Student: The target is the flagellar transcriptional regulator FlhD from Wigglesworthia glossinidia brevipalpis: MSNDNILKNIHEINLSYLLLAQELIKQDKKVASFRLGVCEDTLNKISKLSLSELIKLGAINQLICLLRLDDEKVINCLTRESRVDELQQVHTGIMLSTQLLRSHKSNSNHALKE

The starting design is an 81-residue minibinder: MSEREKVALFAEILNDKGTPVLNLLARYLLKKANEGASDPVLREDMRAAIEFLMIEAGDTGGEREEARRYARMMLAVLEAN

Structure prediction before any mutation:
């Protein structure tokens, strides 16, 4: 598979993410924030972009979404042998919500250090 | 043909090709038309969709030719009277 196909896949993932984000925001901003792990202020900025701007934003050669599973405990929880999918999804939602709260506090502390 | 009718044809073409991103794009276009977006906005969005398809052509000559065929259909719809 050539490098061009990898970049094509990255661009498709980016645009799909942005289009989904706009749909979620129109339905409920708090649900969108929870599902995407992104604060409402950022989602408000994304919701105002035209389609041409969304395509441009998605055309960068890096994934624009951050891997939320950067904690070994979350990864271990999701890869356990257990097959109780509903309980695992609830547990995952709690873990990702906790990470979102930590990220929000860190951003506030960063601004105050200035 | 009205711009809303053109958007409906765009959505059919995008869904016929049927990749996940194109299904989402078709849904986006239909939603904009149903929400009462102006004709210039709909035309701008349709043009952007054509450009996305042309830029994101696949690696093989067959995939690129297929993307060009879909883009030409969409351009013909956009320019229809």
């Amino acid at each position: 598979m050539s490098n061009d196909n990898i970049l094509k896949n990255i661009h498709e993932i980016n645009l799909s993410y942005l289009l989904l984000a706009q749909e979620l925001i129109k339905q409920d901003k708090k649900v969108a924030s929870f599902r995407l792990g992104v604060c409402e202020d950022t989602l408000n900025k994304i919701s105002k972009l035209s389609l041409s701007e969304l395509i441009k934003l998605g055309a960068i050669n890096q994934l624009i979404c951050l891997l939320r599973l950067d904690d070994e405990k979350v990864i271990n929880c999701l890869t356990r042998e257990s097959r109780v999918d509903e309980l695992q999804q609830v547990h995952t939602g709690i873990m990702l919500s906790t990470q979102l709260l930590r990220s929000h506090k860190s951003n506030s502390n960063h601004a105050l250090k200035e | 043909m009205s711009e809303r009718e053109k958007v409906a044809l765009f959505a059919e073409i995008l869904n016929d090709k049927g990749t996940p991103v194109l299904n989402l794009l078709a849904r986006y276009l239909l939603k904009k038309a149903n929400e009462g977006a102006s004709d210039p906005v709909l035309r701008e969005d349709m043009r952007a969709a054509i450009e996305f398809l042309m830029i994101e052509a696949g690696d093989t000559g067959g995939e690129r030719e297929e993307a060009r065929r879909y883009a030409r259909m969409m351009l013909a719809v956009l320019e229809a009277n």

How does it sit?

Tutor: Every structure and binding outcome here is computed, not measured. On binder helix 2, V21, L24, L25 and Y28 cover a patch around target L15, L19 and L51, while R27 and E35 form salt bridges with target E23 and K26 respectively. On binder helix 3, D45 and A48 meet target L51, and F52 rests against target L15 and I55.

Student: Evaluate the binder substitutions K31R, D45E and F52Y: better, worse or equivalent?

Tutor: A better binder is predicted, so this candidate becomes the baseline, on which others are built and judged. R31 keeps lysine's contact with target K26 and adds a hydrogen bond to target Q22. Where D45 leaned on target L51, the longer E45 hydrogen-bonds to its backbone. Y52 keeps phenylalanine's contacts. The new bonds plausibly help, though no substitution is isolated.

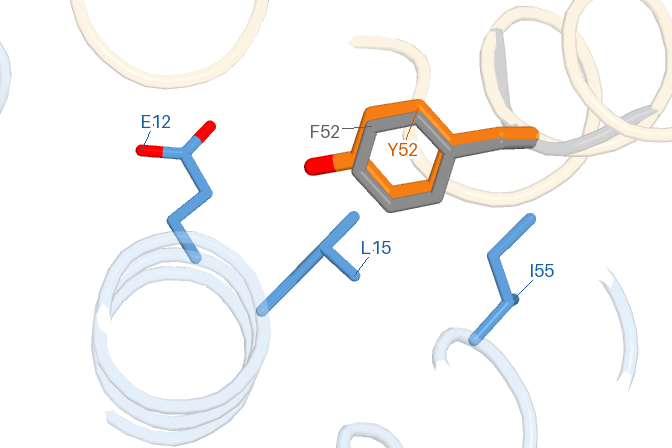
F52Y beside target E12, L15 and I55, with the old side chain gray, the new one orange and target residues blue. Dashes in these pictures mark polar contacts in a single prediction; the discussion ignores those that don't recur across predictions.

Student: I'm thinking about F10I, R27A and Y28R. Worth it?

Tutor: Probably not; binding is predicted to fall. A27 cannot form the salt bridge to target E23. R28 gains a hydrogen bond to target Q22 but loses tyrosine's contact with target L19 and its bond to the target L51 backbone. Either position could be responsible, while position 10 has no steady contact.

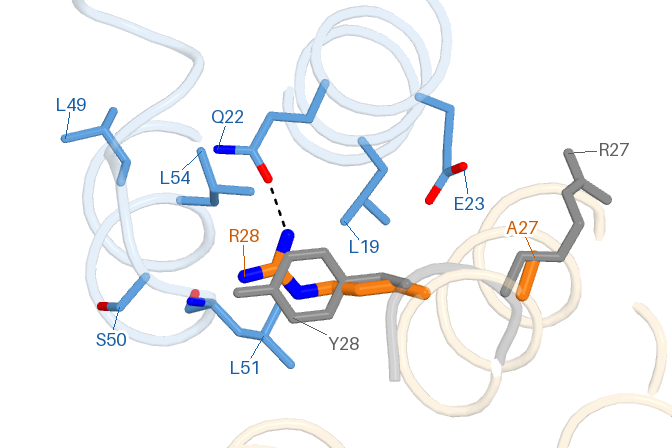
Y28R and R27A with target L19, Q22, E23 and L51.

Student: Do V21G, Y52L and E56A favour binding or disfavour it?

Tutor: They strongly disfavour it in the prediction, leaving no reliable pose. V21 and Y52 both cover target L15, so shrinking them may strip away hydrophobic packing. E56 only grazes the target in this baseline.

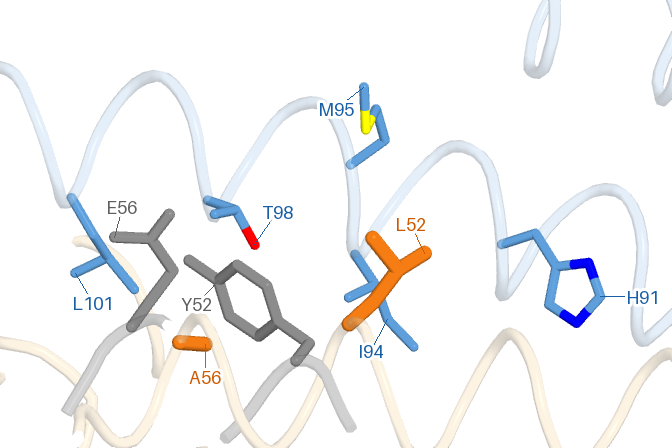
Y52L and E56A with target H91, I94 and M95.

Student: Your verdict on Y28W, E45V and A49W: a help, a hindrance or neither?

Tutor: A large predicted hindrance, with the binder's placement uncertain. The Y28 and E45 side chains that bond to the target L51 backbone are both replaced. Tryptophan might also crowd the spot where A49 just brushes that leucine.

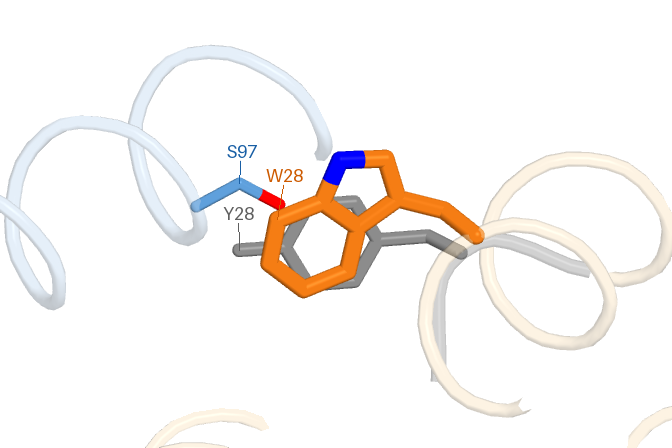
Y28W with target S97.

Student: After R27H, R31S and Y52L, does binding go down?

Tutor: Yes, predicted binding drops sharply, and no dependable pose emerges. Histidine and serine probably cannot match the arginines' reach to target E23 and Q22, and leucine replaces the ring lying against target L15 and I55.

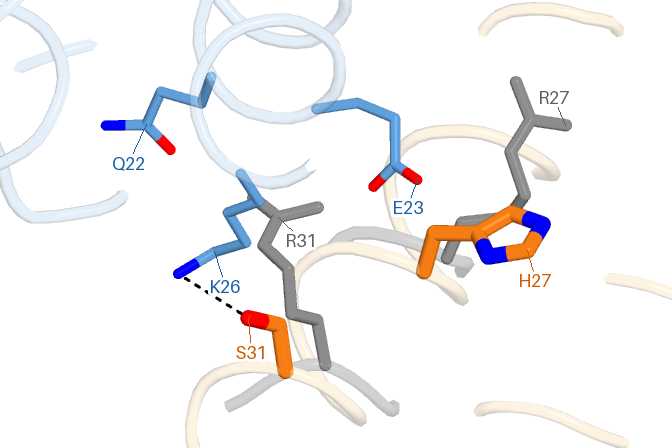
R31S and R27H with target Q22, E23 and K26.

Student: Evaluate I55Y with D59S: better, worse or equivalent?

Tutor: Better, as modelled, and this becomes the baseline. Binder position 55 goes from no steady contact to grazing target K8. S59 rests against target N5, where aspartate made a hydrogen bond, and V21 gains contact with target E12 and S16. These modest shifts don't clearly explain the gain.

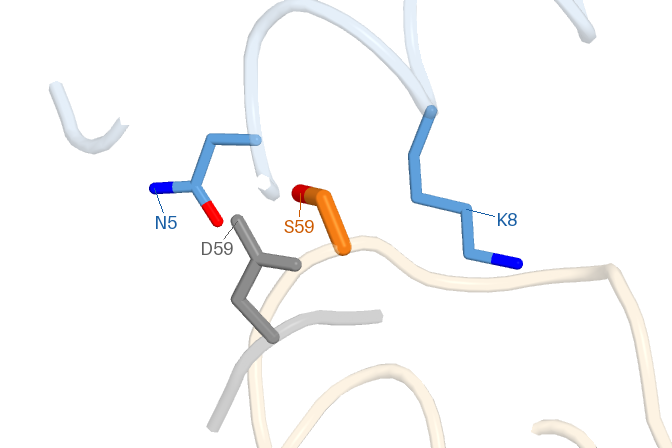
D59S with target N5 and K8.

Student: Are R31Y, E45Y and E56W worth making?

Tutor: Probably not; a steep fall in binding is predicted, without a trustworthy pose. In the baseline, R31 bonds to target Q22, E45 to the target L51 backbone, and E56 forms a salt bridge with target K8. Bulky, uncharged rings seem poor replacements for those flexible polar links.

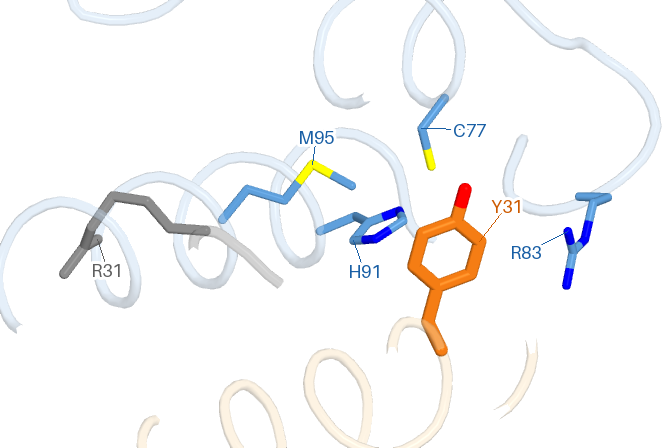
R31Y with target C77, R83, H91 and M95.

Student: Do L24I, R27K and E45V favour binding or disfavour it?

Tutor: They are predicted to disfavour it heavily, and the pose is unresolved. L24 lies across target S16, L19 and L20, where isoleucine's earlier branching may fit poorly. Lysine keeps the charge of R27 but not its shape, and valine cannot make the side-chain hydrogen bond of E45.

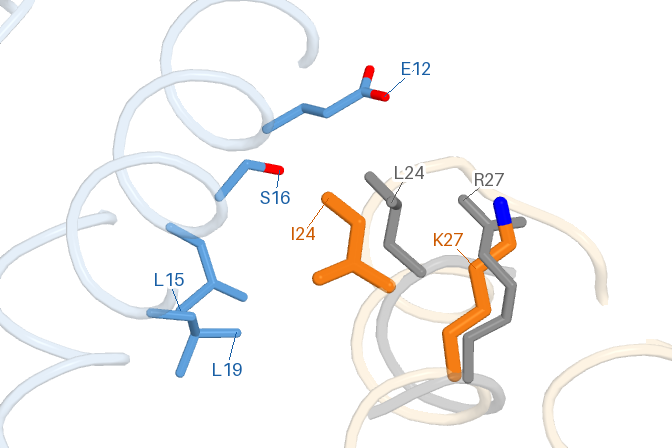
L24I and R27K with target E12, L15, S16 and L19.

Student: Would you call L24Q, R27Y and Y28L a help, a hindrance or neither?

Tutor: A major hindrance to computed binding, with no convincing placement. Polar glutamine replaces a leucine that faces target leucines, the charge pairing with target E23 goes, and so does the Y28 hydroxyl. Any of these could contribute.

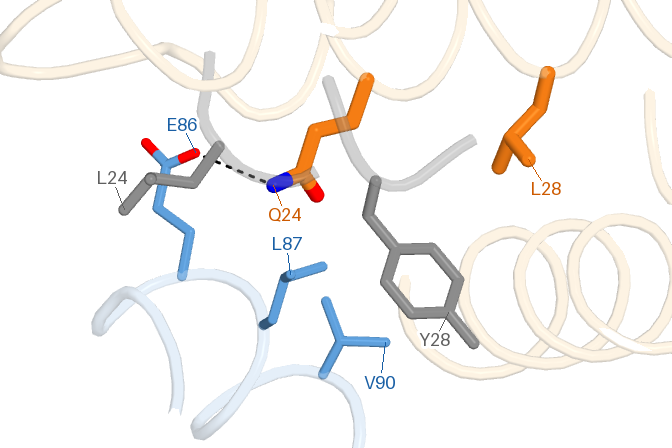
L24Q and Y28L with target E86, L87 and V90.

Student: With Y28D and E45Q, does binding fall?

Tutor: Yes, it is expected to fall a long way, and the pose is unreliable. Aspartate puts a short, charged group where a ring covered target L19 and L51, which is probably costly. Glutamine could in principle still hydrogen-bond as E45 does, but its effect isn't separable.

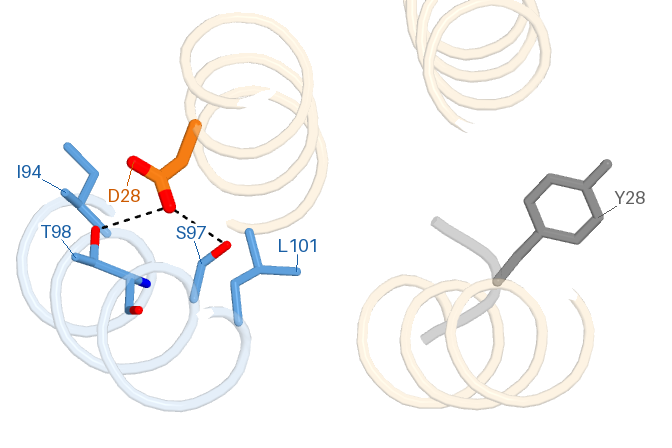
Y28D with target I94, S97, T98 and L101.

Student: Evaluate Y28S, E45D and A49M: better, worse or equivalent?

Tutor: A worse binder, by prediction. S28 hardly reaches target L19, and D45 merely rests on target L51, so both hydrogen bonds to that backbone disappear. M49 makes fuller contact with target L51 than alanine did, apparently without compensating.

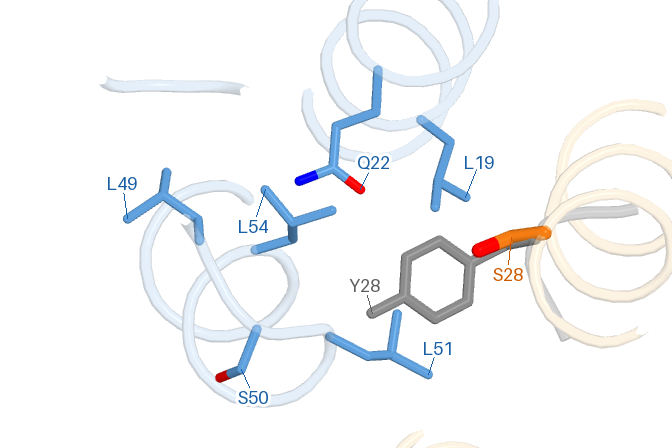
Y28S with target L19, Q22, L51 and L54.

Student: I'm considering V21A, R27A and E56Y. Worth it?

Tutor: Probably not; much weaker binding is predicted, with no settled pose. This candidate removes the charges paired with target E23 and K8, and trims the valine touching target E12, L15 and S16. That may loosen both helices at once.

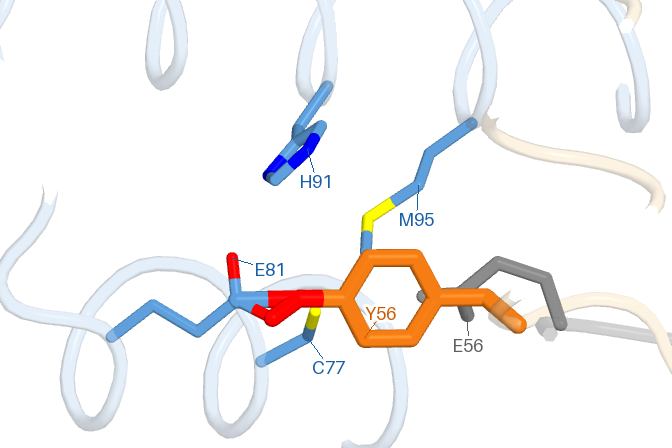
E56Y with target C77, E81, H91 and M95.

Student: Do R27M, Y28F and S59T favour binding or disfavour it?

Tutor: They disfavour it greatly, as computed. M27 touches target E23 without a salt bridge, although R31 picks one up. F28 covers target L19, L51 and L54 but lacks the hydroxyl for the backbone bond. T59 bonds through its backbone to target N5 and touches target K8 and N9. The lost polar links may matter, but the contacts don't explain so large a drop.

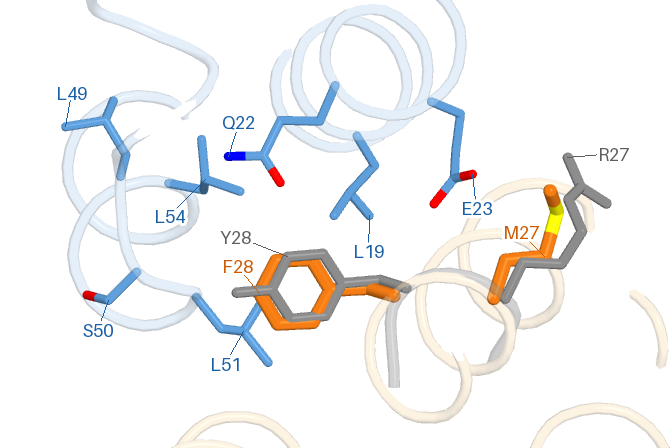
Y28F and R27M with target L19, E23, L51 and L54.

Student: What's your verdict on R27T, Y28L and E44K: help, hindrance or neither?

Tutor: A severe hindrance is predicted. T27 still touches target E23, and L28 still meets target L19 and L51, but their salt bridge and hydrogen bond are gone. Position 44 has no steady contact either way. R31 again pairs with target E23, seemingly an inadequate substitute.

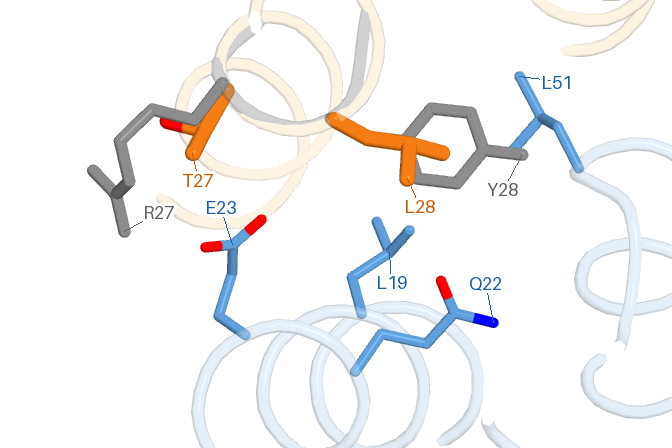
Y28L and R27T with target L19, Q22, E23 and L51.

Student: After P40K and E65R, does binding go down?

Tutor: No, predicted binding stays about level, so the baseline stands. Neither position, on binder helices 3 and 4 respectively, touches the target steadily before or after.

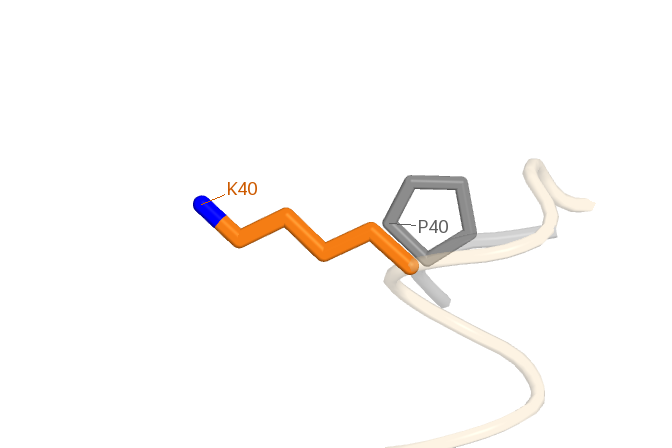
P40K, with no target residue close enough to draw.

Student: Evaluate V21N, L25Q and Y28H: better, worse or equivalent?

Tutor: Far worse in the prediction, with no credible pose. The original side chains cover target L15, L51 and L19 between them. More polar replacements probably suit that oily patch badly, since burying them means giving up bonds to water.

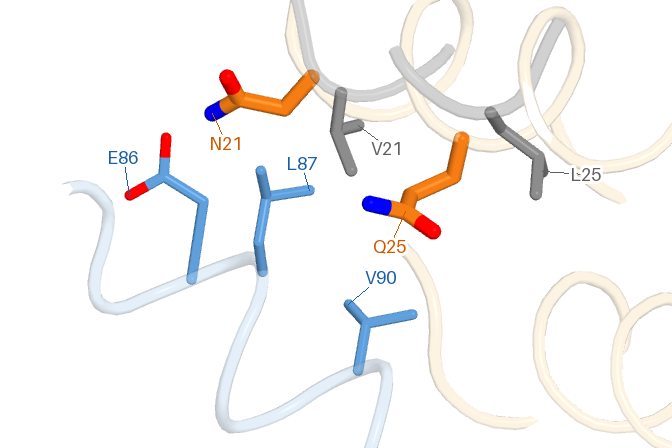
V21N and L25Q with target E86, L87 and V90.

Student: Would R27A, E56N and S59T be worth it?

Tutor: Probably not; weaker binding is expected. A27 and N56 only skim target E23 and K8, their former salt-bridge partners. Position 59 shifts from target N5 to target K8 and N9. Although R31 pairs with target E23, losing the original bridges is a plausible cause.

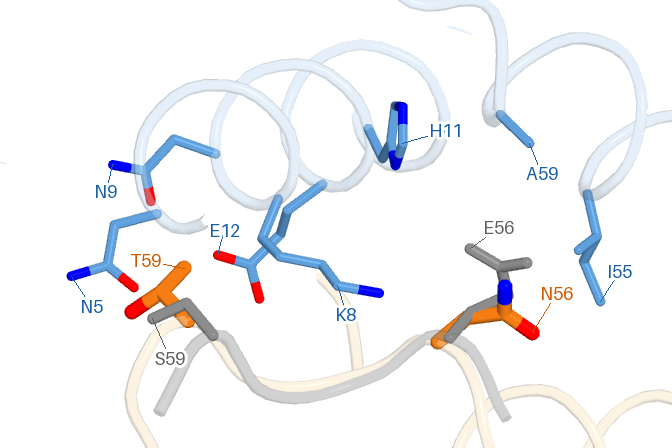
S59T and E56N with target N5, K8, N9 and I55.

Student: Do F10I, E56T and E66R favour binding or disfavour it?

Tutor: They disfavour it, as modelled. T56 loses the salt bridge and scarcely reaches target K8, again suggesting that the acid matters. Positions 10 and 66 make no steady target contact, though indirect effects remain possible.

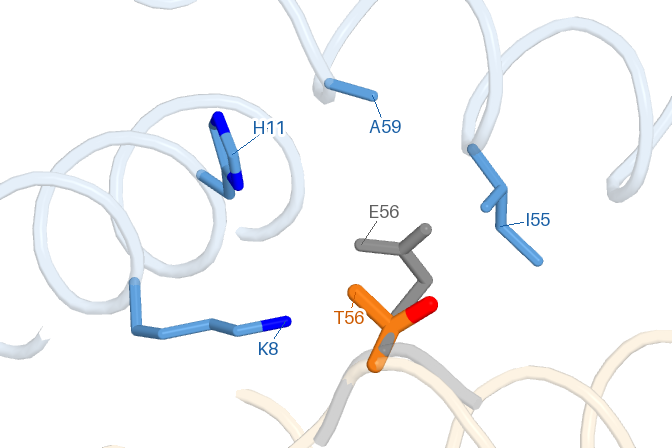
E56T with target K8, H11, I55 and A59.

Student: And L22S, P40K and E65R: a help, a hindrance or neither?

Tutor: A slight predicted help, and all three join the baseline. None contacts the target steadily, before or after. P40K with E65R was about neutral, which points to L22S, at least in their company. L25 gains contact with target L19 while V21 loses target S16, but that offers no clear explanation.

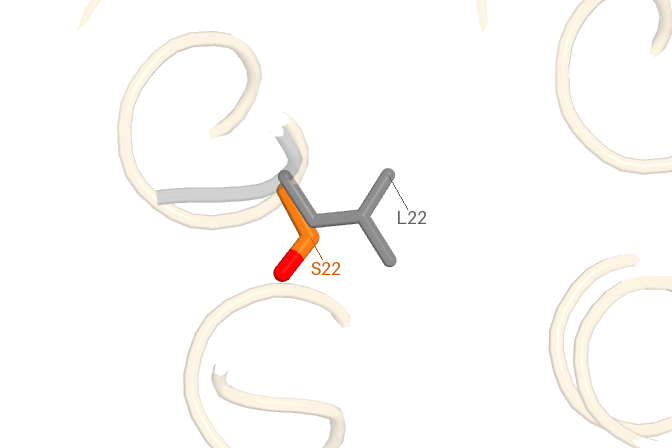
L22S, with no target residue near enough to show.

Student: Which candidate is best overall?

Tutor: That one, carrying L22S, K31R, P40K, D45E, F52Y, I55Y, D59S and E65R. It is predicted to bind far better than the start, with a confidently modelled interface.

Its sequence is: MSEREKVALFAEILNDKGTPVSNLLARYLLRKANEGASDKVLREEMRAAIEYLMYEAGSTGGERREARRYARMMLAVLEAN

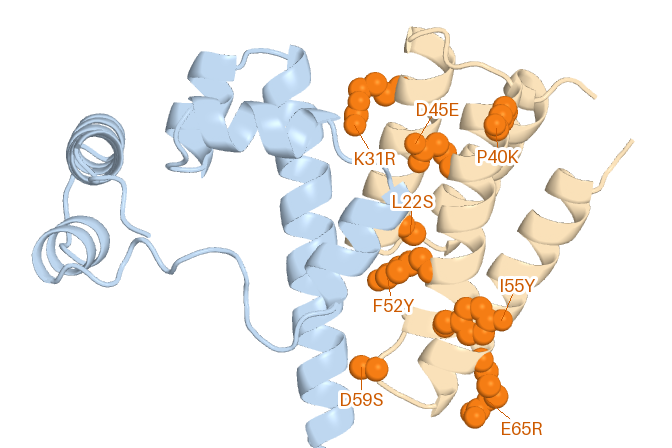
The whole final complex, with the target pale blue, the binder pale orange and side chains that differ from the start as orange spheres.

Student: So what does this target want from a binder?

Tutor: The predictions favour a hydrophobic centre, with binder V21, L24, L25, Y28, A48 and Y52 covering target L15, L19, L20, L51 and I55. Tyrosine seems especially suited to position 28, offering both a ring and a hydrogen bond to the target L51 backbone, which glutamate at 45 also reaches.

Around that centre they favour long, charged side chains: R27 for target E23, R31 for target Q22, E35 for target K26 and E56 for target K8. Binder Y55 and S59 are favoured as a pair.

The substitutions come in groups, so individual roles are inferences. Still, the predictions argue against shrinking the central residues or making them polar, swapping the charged links for aromatic rings, and replacing R27 or Y28, even with close relatives.